The target is thiamine-phosphate synthase from Vibrionaceae.

Target sequence: MNTEKTLNPYRLYLVTDDQQDLDTLKNVVSEAVAGGVTMVQVREKQGDVMAFIERAKAVKAILAGTGVPLIINDRVDVALAVDADGVHLGQSDMPAEIARDLIGPDKLLGLSIETEAQLEEADSLPVDYLGLSAIFATPTKTNINKEWGVRREVV

Starting binder: MSAREYRHAKFKANLKRAKERRKRLKEIFREVDESGNDNIELALMKSTKELISDILKMEDIIKSEKGEDAPVTAKDYLDLLESLE

In silico complex, binder last:
Amino acid sequence: MNTEKTLNPYRLYLVTDDQQDLDTLKNVVSEAVAGGVTMVQVREKQGDVMAFIERAKAVKAILAGTGVPLIINDRVDVALAVDADGVHLGQSDMPAEIARDLIGPDKLLGLSIETEAQLEEADSLPVDYLGLSAIFATPTKTNINKEWGVRREVV
Amino acid sequence: MSAREYRHAKFKANLKRAKERRKRLKEIFREVDESGNDNIELALMKSTKELISDILKMEDIIKSEKGEDAPVTAKDYLDLLESLE
């Protein structure tokens, strides 16, 4: 259960792949929750907001009752539309203070950082957690991961 | 020696002396490595600033050795930490 990890200074979270079809996305999220991830971020770089909402709602339905929060990447408007548990921002997205005003004091707000200077600046921001932009590819495989998993591309 | 190389050497020397920090970092990256999903990322509590700074510095070292575009993995962090023992 996630309670054993409340003493850790970190959470493991899945960031979804917007190139997976909806059925694949749903299976990947279900397997990640069974595997012990403690947050799921829906990340969509495509421009179709209705598709983003549809995919976010599908993930929300899978996460219902699990205790795993749903986080929306970048799009505060989508997070509000699906009543997500929080928003995760990059350095070029909406400023954290504005996003906090929009989502309220009780939802989760995360911010990606890449540099020591950004880490220092984050002290004064109303965010709950910081994401590292480094890629953490884990080579451990399960049979299901082999069937649906796509290794994160080289970046 | 470039400025980047100097910073890396200074950080490695400091981390080599910091046994408890290395132990904590190993615990984190072992758990990440064992999680079993390619799209797992690490979200850290804002209050853990020193830990976050260490990870950013280790990433810079790893990229300088593998190439700026090479994938960075939990195993890379573990290998770096083991090299300091």

Every structure and every change in binding described here comes from computation, not from measurement.

## Mutant 1

We begin with R24->Y + E31->K + N37->E. In the starting binder, R24 rests on target P9, E31 hydrogen-bonds to target Y10 and touches L12, and N37 has no lasting partner.

The mutant ranks about level with the start, so we keep the start. Y24 moves to target Y10, K31 retains the hydrogen bond but leaves L12, and E37 reaches A32. Gains and losses may simply cancel.

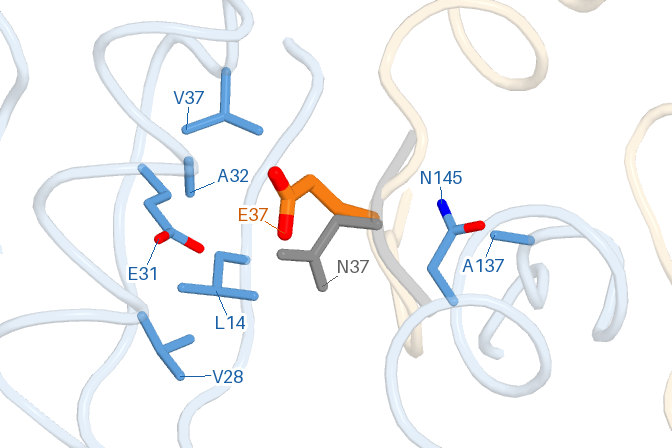
N37->E near target L14, A32 and V37, with the old side chain in gray, the new one in orange and target residues in blue. Dashes in these pictures mark polar contacts in a single prediction; the text goes by what most predictions agree on, which may be fewer bonds.

## Mutant 2

Next comes K46->A + K49->G + L56->F. Binder K46 hydrogen-bonds to the target backbone at A122, D123 and L125. K49 forms salt bridges with target E120 and D123, and L56 lies against E114, T115 and E116.

Predicted affinity decreases, and no reliable placement emerges. Removing both lysines from an acidic patch is a plausible cause, though the phenylalanine could contribute.

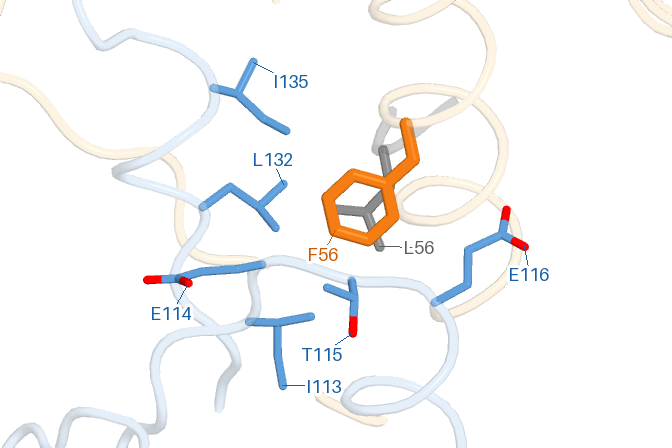
L56->F beside target E114, T115, E116 and L132.

## Mutant 3

Now consider A43->I + T48->D + V72->W. A43, in the binder's strand, bonds backbone to backbone with target R11 and touches Y13 and Y129. T48 meets target P9, while V72 grazes I135 and F136.

These edits are predicted to be harmless, but bring no gain and are not kept. I43 preserves alanine's contacts, so a branched hydrophobic group seems to fit. D48 and W72 only skim the target.

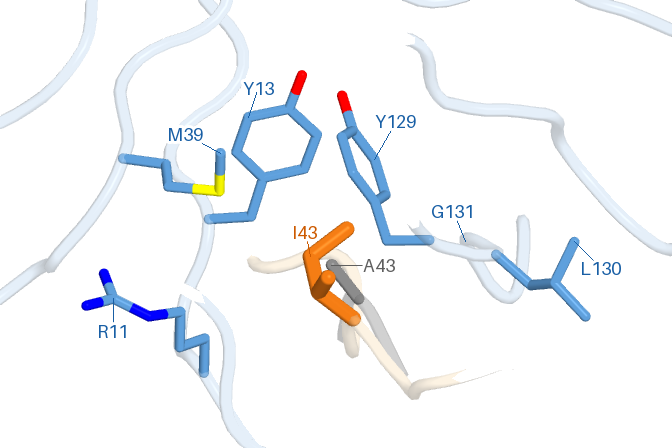
A43->I among target R11, Y13 and Y129.

## Mutant 4

A43->L + L44->N + K46->H changes a short stretch of the binder. A43 faces target Y13 and Y129, L44 packs against Y10 and L132, and K46 grips the backbone around D123.

This mutant is inferior by the score, and its position on the target is uncertain. Asparagine puts a polar group at a hydrophobic contact and histidine lacks lysine's reach, but we cannot separate the effects.

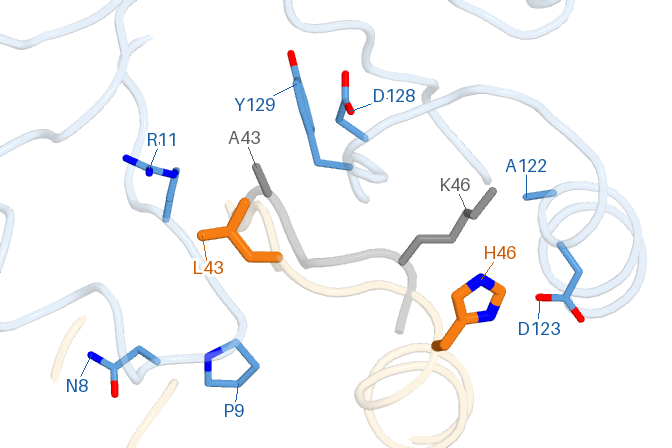
A43->L and K46->H, overlaid on the earlier design's pose, near target R11, D123 and Y129.

## Mutant 5

Here we have V32->L + I55->W + A70->K. Binder V32 brushes target L12, I55 sits on target L132, and A70 makes no persistent contact.

The mutant ranks lower. W55 still meets target L132, but the binder shifts and its M45 loses hold of target P9. Tryptophan may be too bulky here, although L32, now out of contact, could share the blame.

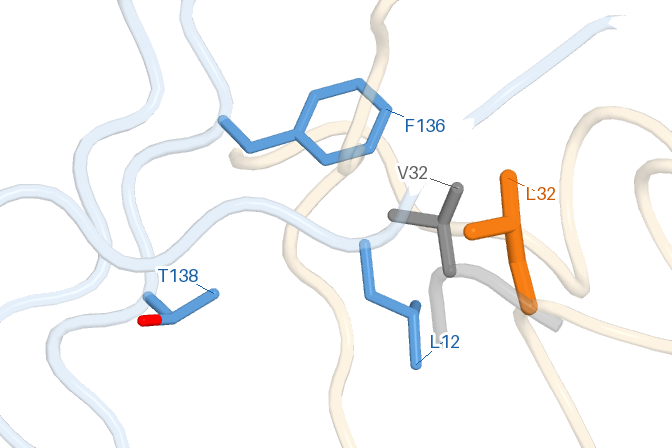
V32->L near target L12, F136 and T138.

## Mutant 6

In E34->T + L56->G, the binder's glutamate has no regular partner, while its leucine covers target E114 to E116.

Predicted affinity decreases sharply, and the complex cannot be modelled with confidence. Glycine is the likelier culprit, since it removes the packing side chain and tends to destabilize a helix.

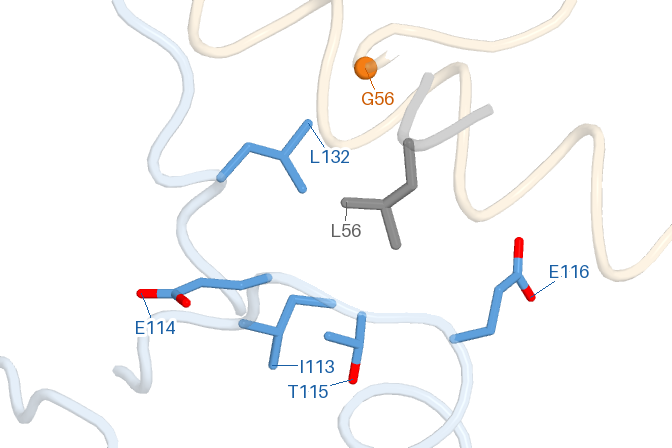
L56->G, overlaid on the earlier design's pose, beside target E114, T115 and E116.

## Mutant 7

We turn to M45->P + K49->R. M45, at the end of the binder's strand, touches target P9 and shares a backbone hydrogen bond with it. K49 pairs with target E120 and D123.

The pair is predicted to be helpful, and this becomes the best design so far. P45 stays against target P9 without the hydrogen bond, and R49 keeps the D123 salt bridge but not the E120 one. The contacts do not explain the gain; perhaps proline stiffens the strand's end in a useful shape.

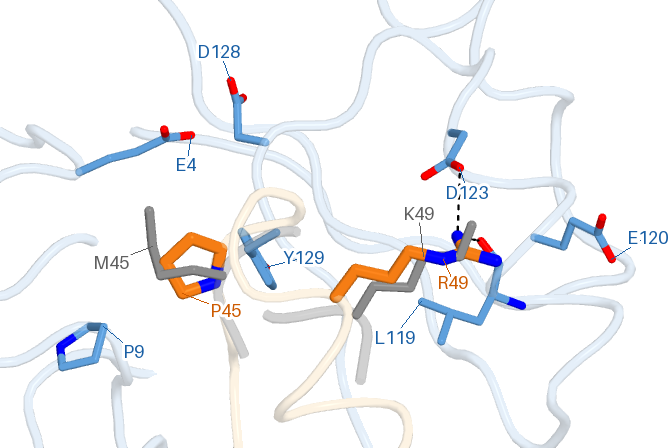
K49->R and M45->P with target P9, L119, E120 and D123.

## Mutant 8

On that new background comes N39->V + K46->R + S47->N. Binder N39 lightly touches target Y13 to V15, and S47 grazes E4. K46 bonds to the target backbone at A122, D123, L125 and D128.

This one is inferior by the score. V39 finds target F136, N47 finds nothing, and R46 gains a bond to V127 while losing those to A122 and D128. The site may suit lysine's compact charged tip better than arginine's broad one.

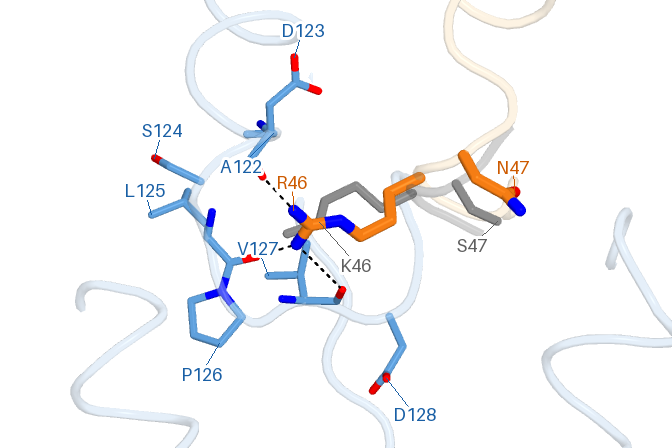
K46->R and S47->N near the target stretch from A122 to D128.

## Mutant 9

I28->V + T48->A shortens two binder side chains. I28 leans on target Y10, and T48 only just reaches target P9.

Predicted affinity is essentially unchanged, and we leave these edits behind. V28 still meets target Y10, and A48 gives up a contact that was apparently marginal.

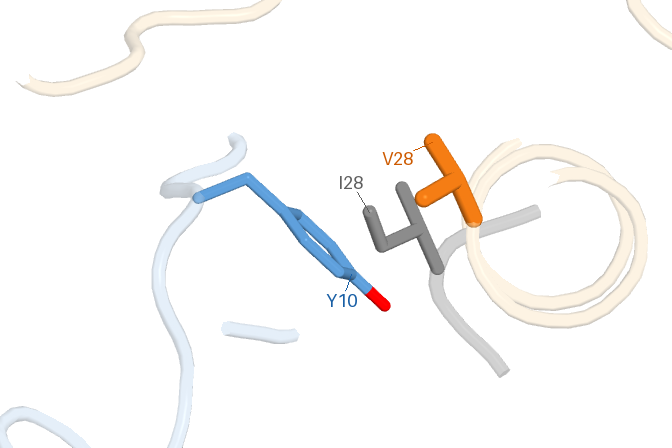
I28->V next to target Y10.

## Mutant 10

Take F29->E + D33->L + P45->A. Binder F29 lies on target I135, D33 skims T138, and P45 rests against P9.

The combination is predicted to be very harmful. E29 and A45 make only glancing contact, and L33 makes none that lasts. The binder shifts, and its K46 loses the backbone bond to target D128. Losing hydrophobic packing at two separate sites probably loosens the fit.

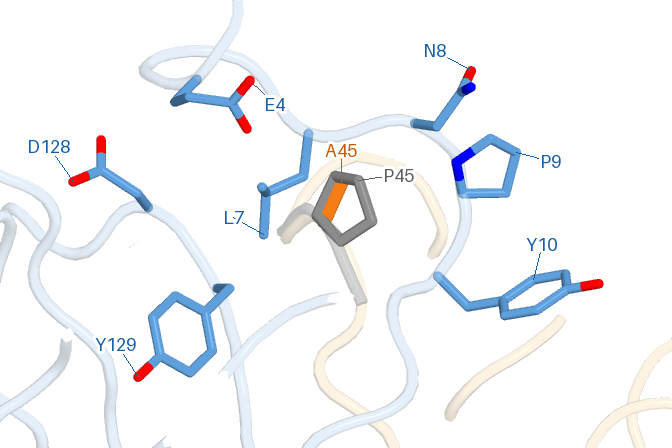
P45->A near target P9, Y10 and D128.

## Mutant 11

The edits are K10->R + E41->M + A70->E. Of these binder residues only E41 steadily engages the target, hydrogen-bonding to Y13 and touching V15 and A134.

Predicted affinity increases greatly, making this the best design so far. M41 keeps the backbone bond to target Y13 and packs against Y13, H88 and G131. The binder shifts, and its E31 trades a hydrogen bond with target Y10 for a salt bridge with R11.

R10 and E70 stay out of contact, so methionine is the likeliest source, though it is not tested alone. It plausibly fills this site without the cost of burying a charge.

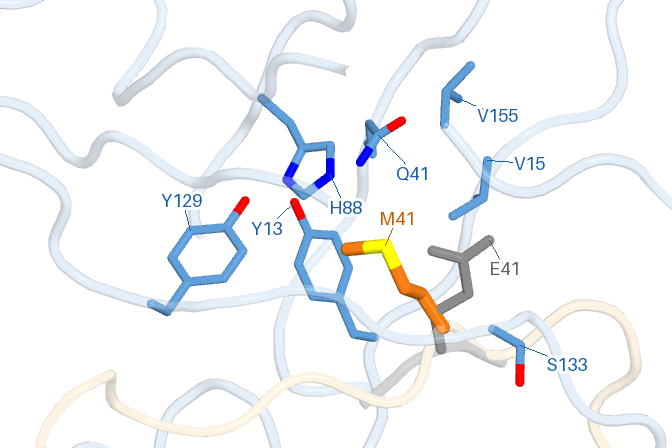
E41->M among target Y13, V15 and H88.

## Mutant 12

From there we try S53->R + K63->N. Binder S53 hydrogen-bonds to target E116, and K63 has no stable contact.

The ranking hardly moves, so neither edit is retained. R53 forms salt bridges with target E116 and E120, and N63 remains unengaged. Water may compete for these charges well enough to offset the new pairing.

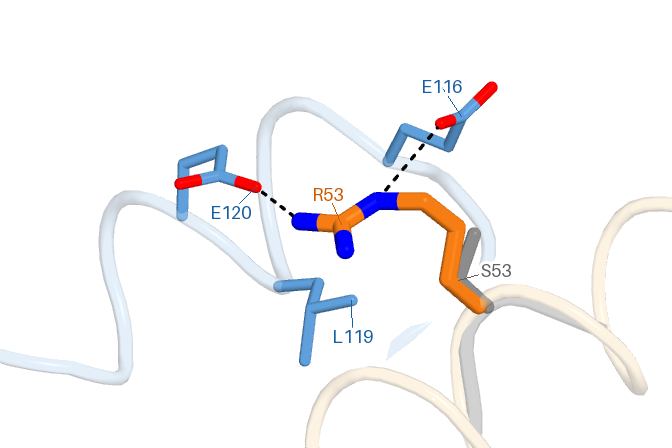
S53->R facing target E116, L119 and E120.

## Mutant 13

Now we have S35->D + L56->R + K63->T. Binder S35 touches target L12, L56 nestles among E114, E116, L119 and L132, and K63 stays clear of the target.

The mutant ranks lower. R56 gains a salt bridge with target E116 but leaves L119, and binder E59 loses its hydrogen bond to target S133. D35 places a charge against target L12. Both sites may prefer uncharged side chains.

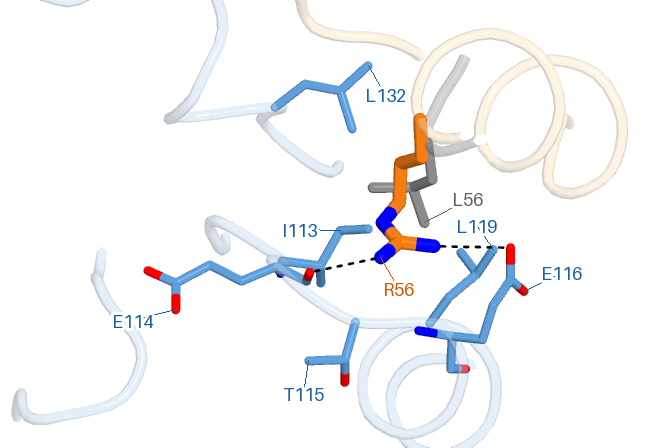
L56->R among target E114, E116, L119 and L132.

## Mutant 14

S35->A + I40->V + M41->V trims the binder. S35 meets target L12, I40 spans L12 to L14 and bonds to the I135 backbone, and M41 reaches Y13, H88 and G131.

Predicted affinity decreases. A35 loses contact, V40 merely grazes the target, and V41 touches Y13 and V15 but falls short of H88 and G131. The smaller side chains probably leave the interface underfilled.

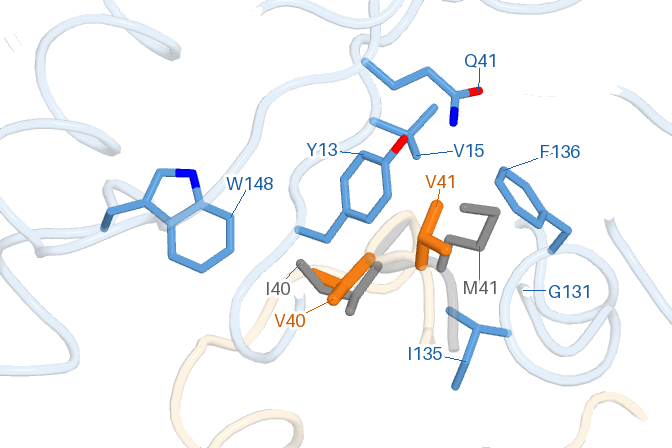
M41->V and I40->V near target Y13, V15, G131 and I135.

## Mutant 15

Next is A43->T + K46->P. Binder A43 sits against target Y10, Y13 and Y129. K46 bonds to the target backbone at A122, D123, L125 and D128.

This mutant is far inferior by the score. T43 still meets target Y13 and Y129, but P46 keeps only a contact with L130. Proline has neither lysine's amino group nor a backbone NH to donate, so the lost hydrogen bonds are the likely explanation.

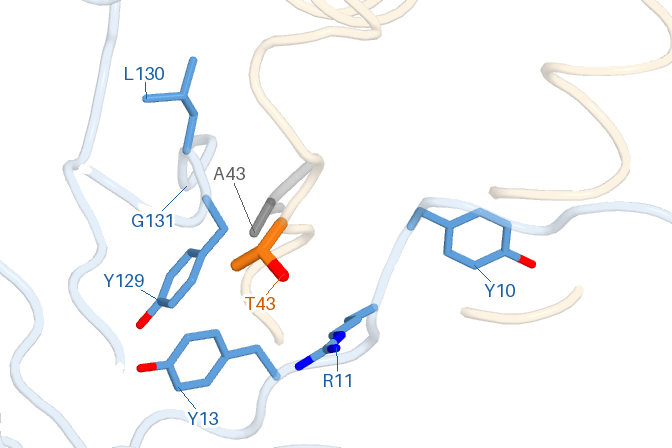
A43->T beside target R11, Y13 and Y129.

## Mutant 16

Consider V32->I + N37->L + A74->P. Binder V32 touches target I135, N37 brushes A32, F136 and A137, and A74 shares a backbone bond with F136.

The mutant ranks higher and takes over as the best design so far. L37 settles against target L12, A32 and V37, while I32 makes only faint contact. P74 packs on target F136, whose backbone now bonds to binder N39. Leucine covering a hydrophobic patch is an attractive explanation, though the edits may share the credit.

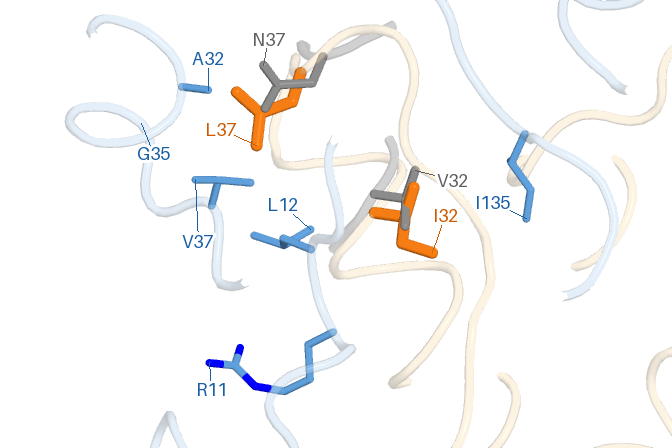
N37->L and V32->I near target L12, A32, V37 and I135.

## Mutant 17

With A43->Y + P71->E, we replace a binder alanine lying against target Y13 and Y129, and a proline that skims target I144.

Predicted affinity decreases steeply. Y43 extends to target V15, H88 and G131, while E71 stays marginal. The binder shifts, and its L37 lets go of target L12 and V37. Tyrosine probably crowds the space that binder M41 already fills.

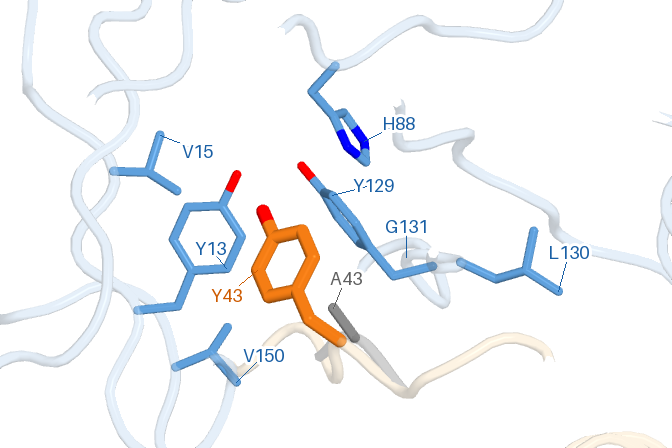
A43->Y among target Y13, V15, H88 and Y129.

## Mutant 18

Here the edits are M41->F + S53->H. Binder M41 packs against target Y13, V15, H88 and G131, and S53 hydrogen-bonds to target E116.

Together they are predicted to be harmless, with no advantage to carry forward. F41 reproduces methionine's contacts, and H53 keeps the hydrogen bond while also touching target L119. Position 41 seems to accept either large hydrophobic side chain.

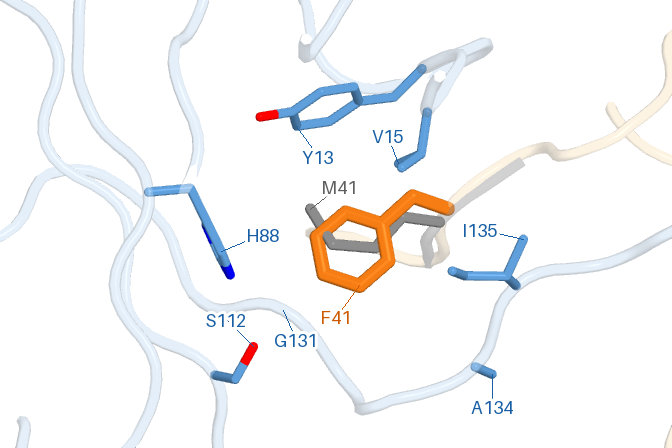
M41->F among target Y13, V15, H88 and G131.

## Mutant 19

In D38->K + E70->Q, binder D38 touches target A137, T138 and K141 and bonds to the T138 backbone, whereas E70 has no enduring partner.

The mutant ranks about the same and is not adopted. K38 leaves that loop and just grazes target L14, and Q70 remains free. The aspartate's contacts apparently count for little.

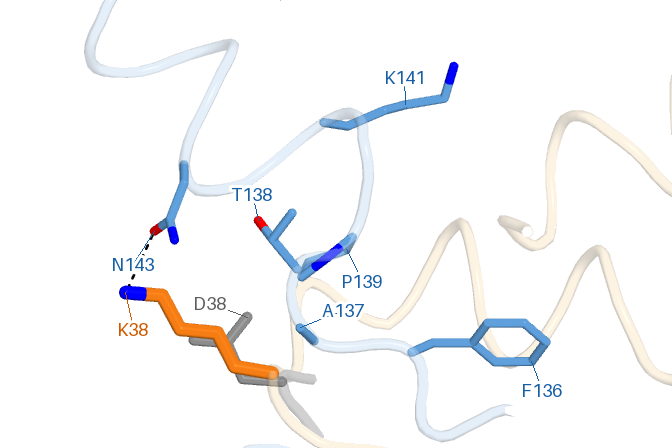
D38->K near target A137, T138 and K141.

## What the predictions favor

The best design overall is mutant 16, which ranks far higher than the start and has a confidently modelled interface. It carries K10->R + V32->I + N37->L + E41->M + M45->P + K49->R + A70->E + A74->P.

Final sequence: MSAREYRHARFKANLKRAKERRKRLKEIFREIDESGLDNIMLALPKSTRELISDILKMEDIIKSEKGEDEPVTPKDYLDLLESLE

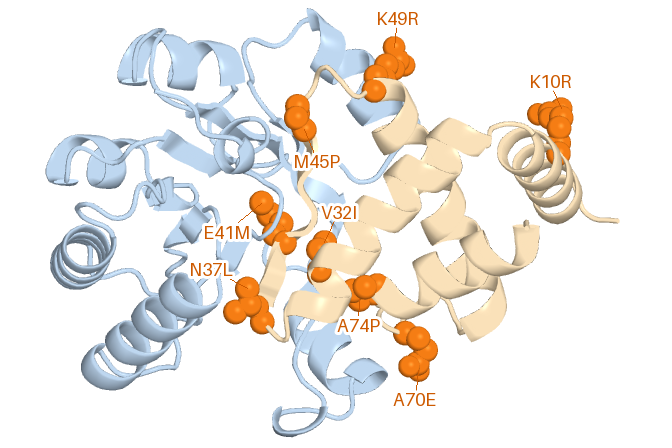
The whole final complex, with the target in pale blue, the binder in pale orange and side chains that differ from the start as orange spheres.

The predictions favor a binder strand, residues 39 to 45, that pairs with the target backbone at Y13, V15, L130 and L132. Along it, they favor isoleucine at 40, methionine or phenylalanine at 41 facing target Y13 and H88, alanine or isoleucine at 43, leucine at 44 and proline at 45.

On one side, binder L37 covers the hydrophobic patch at target L12, A32 and V37. On the other, K46 bonds to the target backbone around D123, R49 answers that residue's charge, and I55 and L56 pack against target L132. Every mutant replacing K46 or L56 ranks lower, while binder positions 38, 48 and 53 look tolerant.

Since the edits come in groups, these preferences remain inferences. They argue against shrinking binder positions 40 and 41, placing tyrosine at 43 or tryptophan at 55, and trading hydrophobic packing for extra salt bridges.